The target is BTB/POZ domain-containing protein KCTD6 from Stichopus japonicus.

Target sequence: MDGSNYVLNINVGGTKYTTYLSVVKKYPESHLSQMFPEDTSLWRRDDDGNVFIDRDGHAFRYILNYLRDGDVILPYRFAEFDLLLKEADFYGLVNLKTEIRKLMSVRKHVVIITEGTGTFHKTAYSSKVALVVEGTRNISEELKDHFKGGFYGSEEKCRSGLTKSFFNVNFRGSISVFLLRRGFKQEMSSPLTFAIDI

Starting minibinder sequence: GKDEPVKNDPAAADEVRDRFYALQRELSRRLAAAGPKDYDRKLAIYEDNAAKVAALIEEIARKYGYTYDAVMLYIAQHLMN

A model of the two together, with the target as the first chain:
């Protein structure tokens, strides 16, 4: 059966969905695609003739939208990341699992402090060893304003929405105490990591 | 000043190491004397230490003919864990 124009009615745990067969088969090696073999007599159905999947129907909304669009789009203040991750794992959607984990890491405000080398000014001749502080724009501006005597520059990472700020390595302790005073808590020591819930 | 590795000059390397570690021992003593959540006092202690380390770097750079950055690099790469 050609899947490009075939319309499916799917019952996922009591929630009804309608989509194209090609959408659910988009990733041929996924478990989801394997639920729709070429022989349609093998498809499991409910009493109304809908293809039946015994899973969380509300979570399937996000699975299906990922298949349609290729992106994970979640409502404001989405909180059920662990549940969605479990559904993505069940359906064998490896790239979706990766994208969900990325979104989970961005929903806390995290400050990561490492050491590195690089050119901090476009005209600079030599590399400098610096404390590399990665955080949101707001916290990066607070740190820059408070520690301007040791601030070397910053870079914005468009993909993550985080700013890398470069400070004199001697400011590690004072930046750490500043973050603690601000309400952050240390979550890791390697790399040195502070977080605050939004 | 010269932008060469301080590690290749034993006199400069030994002096910066000894004086930096003395500053860090004093930092540790002052932090231990502060209350565990006295963040304002701890912040002031760290800022004072940073000023003293900067002054040490300037003095060593002048004394041995290095750039500020060469001395700072030695501290960061060889003396800080």
């Amino acid at each position: 059966m050609d899947g490009s124009n075939y319309v499916l009615n799917i019952n996922v745990g009591g929630t009804k969905y309608t989509t194209y067969l090609s959408v659910v088969k988009k990733y041929p090696e996924s478990h989801l695609s394997q639920m729709f073999p070429e022989d349609t007599s093998l498809w499991r159905r409910d009493d109304d003739g809908n293809v039946f999947i015994d899973r969380d129907g509300h979570a399937f909304r996000y699975i299906l939208n990922y298949l349609r669009d290729g992106d994970v789009i979640l409502p404001y203040r989405f909180a059920e990341f662990d549940l969605l991750l479990k559904e993505a794992d069940f359906y064998g959607l490896v790239n979706l699992k990766t994208e969900i984990r990325k979104l989970m890491s961005v929903r806390k405000h995290v400050v990561i402090i490492t050491e590195g080398t690089g050119t901090f000014h476009k005209t600079a001749y030599s590399s400098k060893v610096a404390l590399v502080v990665e955080g949101t724009r707001n916290i990066s501006e607070e740190l820059k304003d408070h520690f301007k005597g040791g601030f070397y520059g910053s870079e914005e990472k468009c993909r993550s929405g985080l700013t890398k700020s470069f400070f004199n390595v001697n400011f590690r302790g004072s930046i750490s105490v500043f973050l603690l005073r601000r309400g952050f808590k240390q979550e890791m020591s390697s790399p040195l990591t502070f977080a605050i819930d939004i | 000043g010269k932008d060469e590795p301080v590690k290749n000059d034993p006199a400069a390397a030994d002096e910066v190491r000894d004086r930096f570690y003395a500053l860090q021992r004093e930092l540790s003593r002052r932090l231990a004397a502060a209350g565990p959540k006295d963040y304002d006092r701890k912040l002031a202690i760290y800022e004072d230490n940073a000023a003293k380390v900067a002054a040490l770097i300037e003095e060593i750079a002048r004394k041995y003919g290095y750039t500020y950055d060469a001395v700072m690099l030695y501290i960061a790469q060889h003396l800080m864990n």

Every structure here is predicted, and every binding outcome is inferred from those models rather than measured.

## Mutant 1: positions 46 and 50

The binder is modified through Y to F at position 46 and A to P at position 50, and its predicted affinity falls sharply. In the parent sequence, Y46 on helix 2 rests against target G173, S174 and V177, while A50 grazes N170 and F171. The mutant cannot be placed reliably. Proline probably disrupts the helix, though the lost tyrosine hydroxyl may also matter.

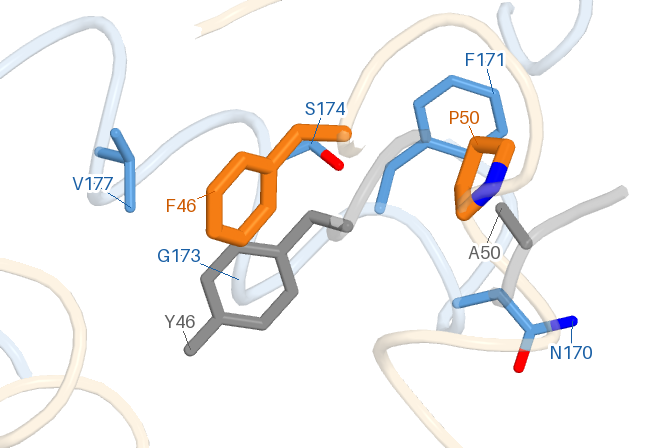
Y to F at position 46 and A to P at position 50 near target F171, S174 and V177, with old side chains gray, new ones orange and target residues blue. Dashes in these pictures mark polar contacts in a single prediction; only those that persist from model to model count as bonds in the text.

## Mutant 2: positions 39 and 77

With Y to D at position 39 and Q to L at position 77, the modelled association deteriorates greatly. Binder Y39 normally covers target V177, L180 and R181, and binder Q77 touches V129. No dependable complex emerges. Aspartate seems a poor partner for that largely hydrophobic patch, but either mutation could be responsible.

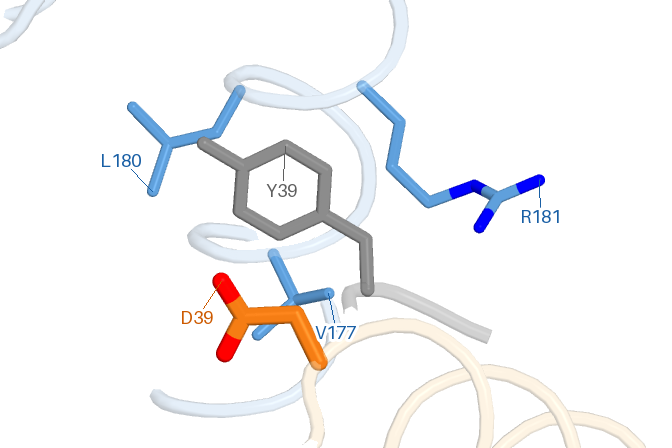
Y to D at position 39 beside target V177, L180 and R181.

## Mutant 3: position 47

Judged against the parent sequence, the mutant with E to D at position 47 has a firmer predicted hold. Both acids hydrogen bond to target H146. The shorter one may let helix 2 settle closer, since binder L43 now meets H146 and A50 packs against F171. Binder M72 also reaches Y152, while Q77 leaves V129. D47 is carried forward.

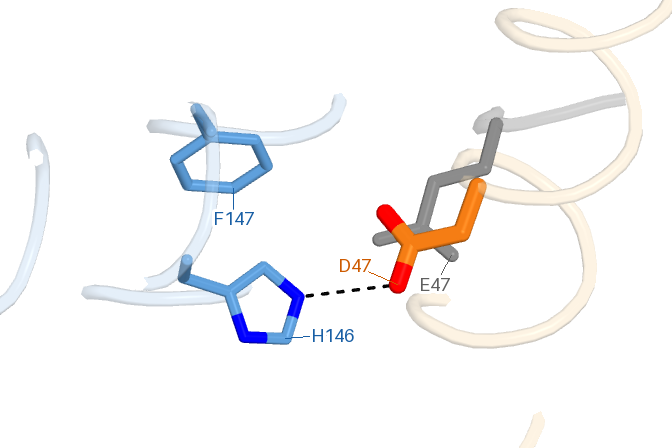
E to D at position 47 beside target H146 and F147.

## Mutant 4: position 50

After A to N at position 50, the binder is expected to bind tighter. Asparagine keeps alanine's contact with target F171 and adds a hydrogen bond to S174, plausibly helping by giving that hydroxyl a polar partner. Binder D47 now also presses against H146, although L43 loses S174. N50 joins the parent sequence.

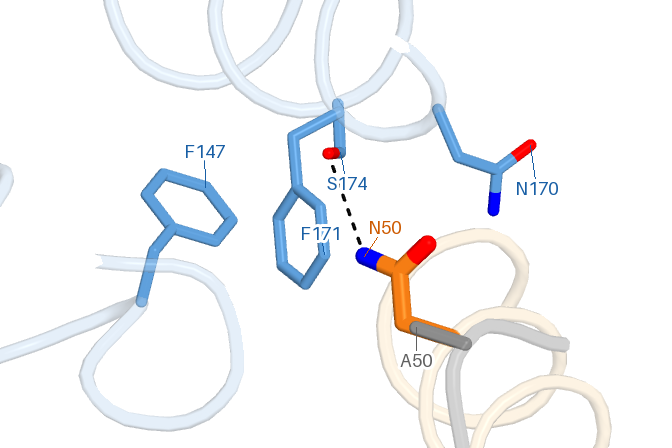
A to N at position 50 near target F171 and S174.

## Mutant 5: position 42

Here is what K to L at position 42 does: it leaves predicted affinity about the same. Both side chains lie against target V177, suggesting that lysine's carbon stem already supplies what leucine offers. A new contact between binder P5 and target Y125 brings no clear benefit, and K42 stays.

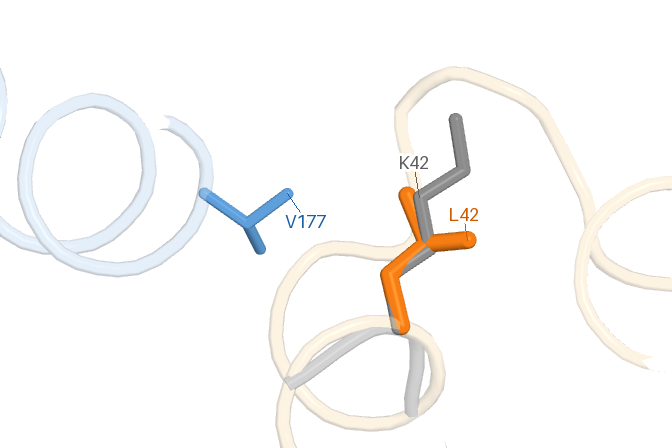
K to L at position 42 beside target V177.

## Mutant 6: position 43

The binder is altered through L to K at position 43, and its computed affinity drops steeply. Leucine nestles against target F147, F178 and R181, whereas the mutant finds no convincing placement. Lysine would put a positive charge among aromatic rings and beside an arginine, which is probably costly.

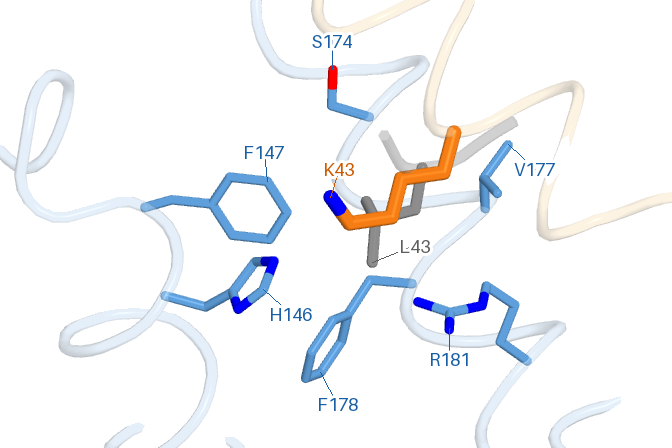
L to K at position 43 among target F147, F178 and R181.

## Mutant 7: position 43

With L to F at position 43, the predicted association becomes far weaker. Leucine's contacts with target F147, F178 and R181 again give way to an uncertain complex. Because phenylalanine is also hydrophobic, size and shape appear to matter here, and its rigid ring may not fit. L43 is retained.

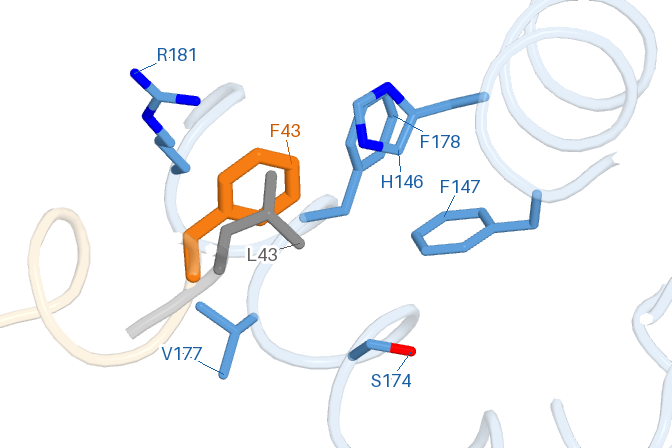
L to F at position 43 among target F147, F178 and R181.

## Mutant 8: position 50

Compared with the parent sequence, N to I at position 50 gives a looser modelled hold. Isoleucine still touches target F171, but its side chain cannot hydrogen bond to S174. Binder L43 regains S174, and D47 loses its packing against H146. Hydrophobic bulk seems not to replace the polar bond, so N50 stays.

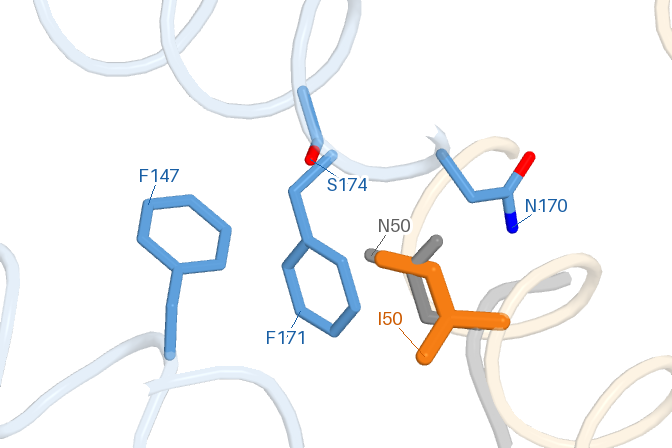
N to I at position 50 near target F171 and S174.

## Mutant 9: position 40

After D to F at position 40, the binder is predicted to bind much more loosely. Aspartate forms a salt bridge with target R181, which an uncharged ring cannot do. That loss is a reasonable explanation, although the mutant's position is too uncertain to read contacts from. D40 remains.

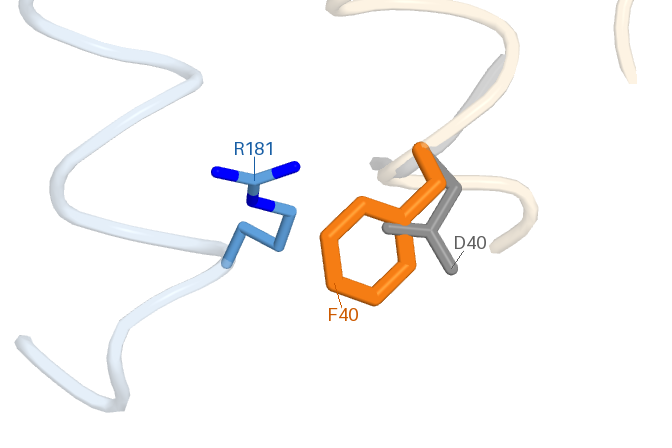
D to F at position 40 beside target R181, with the mutant laid onto the parent's pose.

## Mutant 10: positions 73 and 76

Together, L to D at position 73 and A to I at position 76 raise predicted affinity. Both lie on helix 3. L73 simply leans on target K128, whereas D73 adds a salt bridge to it, hydrogen bonds to Y125 and S126, and packs against T123 and Y125. I76 sits against target V169, which alanine only brushed.

Near the binder's N terminus, D3 meets target T123, P5 meets Y125, and E4 makes a backbone hydrogen bond to Y125. Binder M72 loses Y152. An acid appears to suit this polar target loop, and a larger hydrophobe the valine, but their contributions cannot be separated. Both enter the parent sequence.

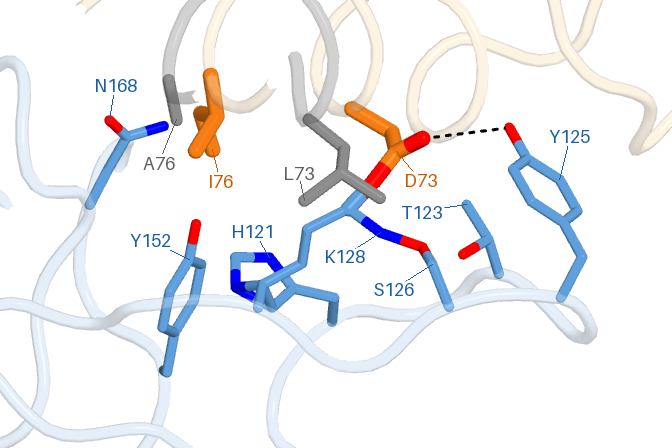
L to D at position 73 and A to I at position 76, with target T123, Y125, S126 and K128.

## Mutant 11: position 50

The binder is changed through N to A at position 50, and its expected affinity falls a long way. Contact with target F171 survives, but the hydrogen bond to S174 disappears. So do the distant bonds from binder D3 and E4 to target A124 and Y125, suggesting that N50 steadies the wider interface. Asparagine is kept.

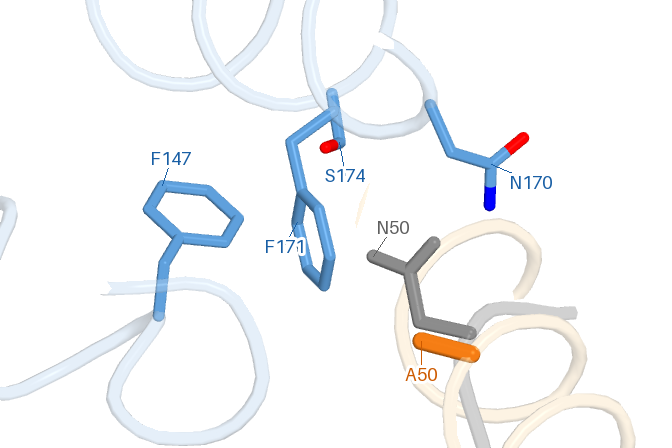
N to A at position 50 near target F171 and S174.

## Mutant 12: position 40

With D to N at position 40, the computed association weakens. The similarly sized amide touches target R181 but forms no salt bridge. Binder D3 also lets go of T123 and A124, and D73 loses its bond to S126. Alongside the phenylalanine result, this points to a need for negative charge, and D40 stays.

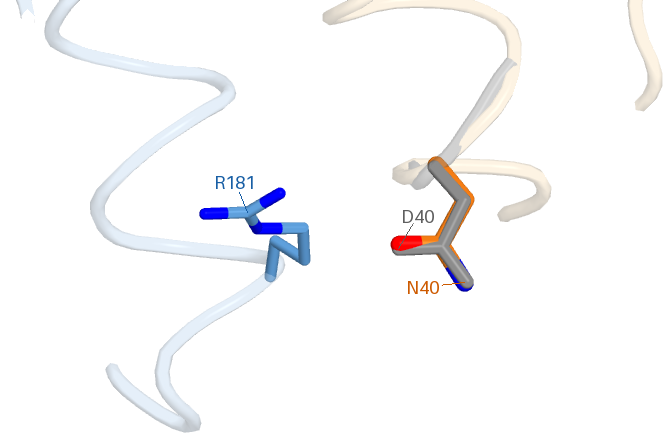
D to N at position 40 beside target R181.

## Mutant 13: position 47

Set against the parent sequence, the mutant with D to E at position 47 has a looser predicted grip. Glutamate keeps the hydrogen bond to target H146 but not the packing. Binder L43 trades R181 for S174, N50 gains a bond to N170, and E4 loses its bond to Y125. The extra length may nudge the helix aside. The reversion is dropped.

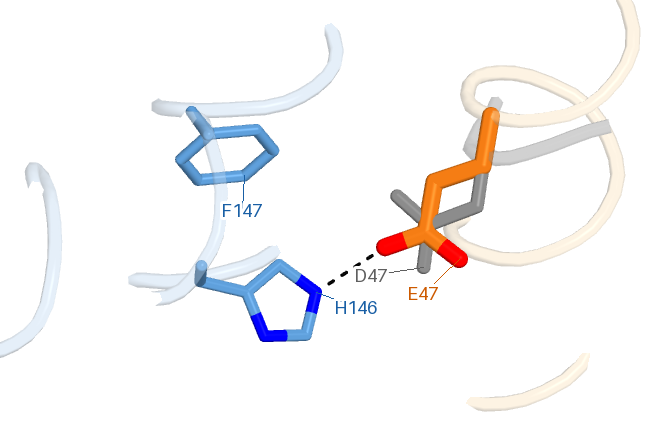
D to E at position 47 beside target H146 and F147.

## Mutant 14: position 47

After D to N at position 47, binding is expected to be far looser. Asparagine loses target H146 and only skims F147 and S174. Binder L43 and N50 pick up S174 and N170 respectively, but D3 and E4 lose contacts with the target loop. Since size hardly changes, the histidine seems to favor a carboxylate. D47 is retained.

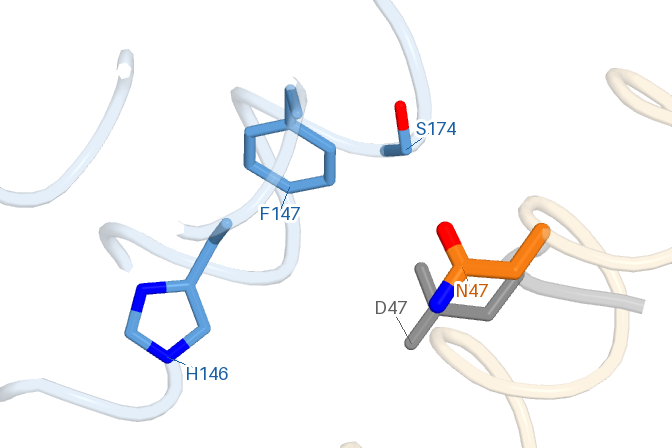
D to N at position 47 near target H146, F147 and S174.

## Mutant 15: positions 43 and 69

Here is what L to R at position 43 and D to S at position 69 do: they greatly lower predicted affinity. In the parent sequence, L43 contacts target F147, F178 and R181, and D69 on helix 3 touches K122. The mutant yields no trustworthy arrangement. Arginine may suffer as lysine did, though serine's share is unknown. Neither is kept.

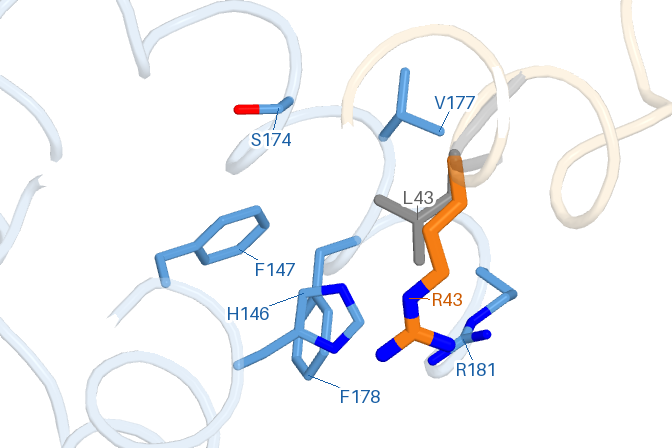
L to R at position 43 among target F147, F178 and R181, with the mutant laid onto the parent's pose.

## Mutant 16: positions 5 and 39

The binder is modified through P to E at position 5 and Y to R at position 39, and its modelled affinity plunges. P5, in the binder's N-terminal loop, normally rests on target Y125, and Y39 on V177, L180 and R181. The mutant's placement is unresolved. Both mutations put charges at packing sites, so either could explain the loss, and neither is carried forward.

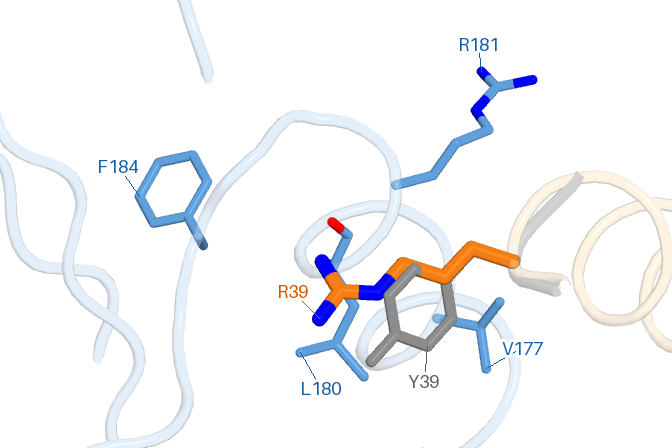
Y to R at position 39 beside target V177, L180 and R181, with the mutant laid onto the parent's pose.

## What the predictions favor

The best design combines E to D at position 47, A to N at position 50, L to D at position 73 and A to I at position 76. Its interface is confidently modelled, and it is predicted to bind far better than the starting design.

Final sequence: GKDEPVKNDPAAADEVRDRFYALQRELSRRLAAAGPKDYDRKLAIYDDNNAKVAALIEEIARKYGYTYDAVMDYIIQHLMN

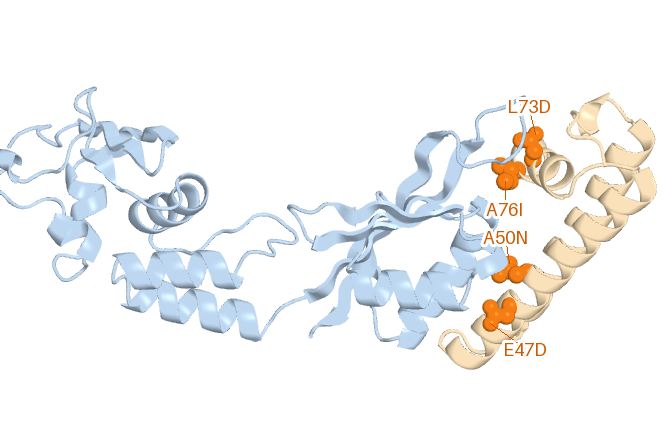
The final complex, with the target pale blue, the binder pale orange and side chains that differ from the start as orange spheres.

On binder helix 2, the predictions favor an acid at position 40 for target R181, the short acid aspartate at 47 for H146, and asparagine at 50 to hydrogen bond with S174. Leucine is preferred at 43, against target F147 and F178. Binder Y39 and Y46 cover the surface around target V177, though neither is tested alone, while position 42 accepts lysine or leucine.

On helix 3, they favor the pairing of aspartate at 73, facing the target loop from T123 to K128, with isoleucine at 76, facing V169. The binder's N-terminal loop adds contacts around target Y125.

The models argue against neutralizing positions 40 or 47, lengthening the acid at 47, putting a positive charge or an aromatic ring at 43, and removing the hydrogen-bonding side chain at 50. Charge at 39 and proline within helix 2 also look risky, although that evidence comes only from double mutants.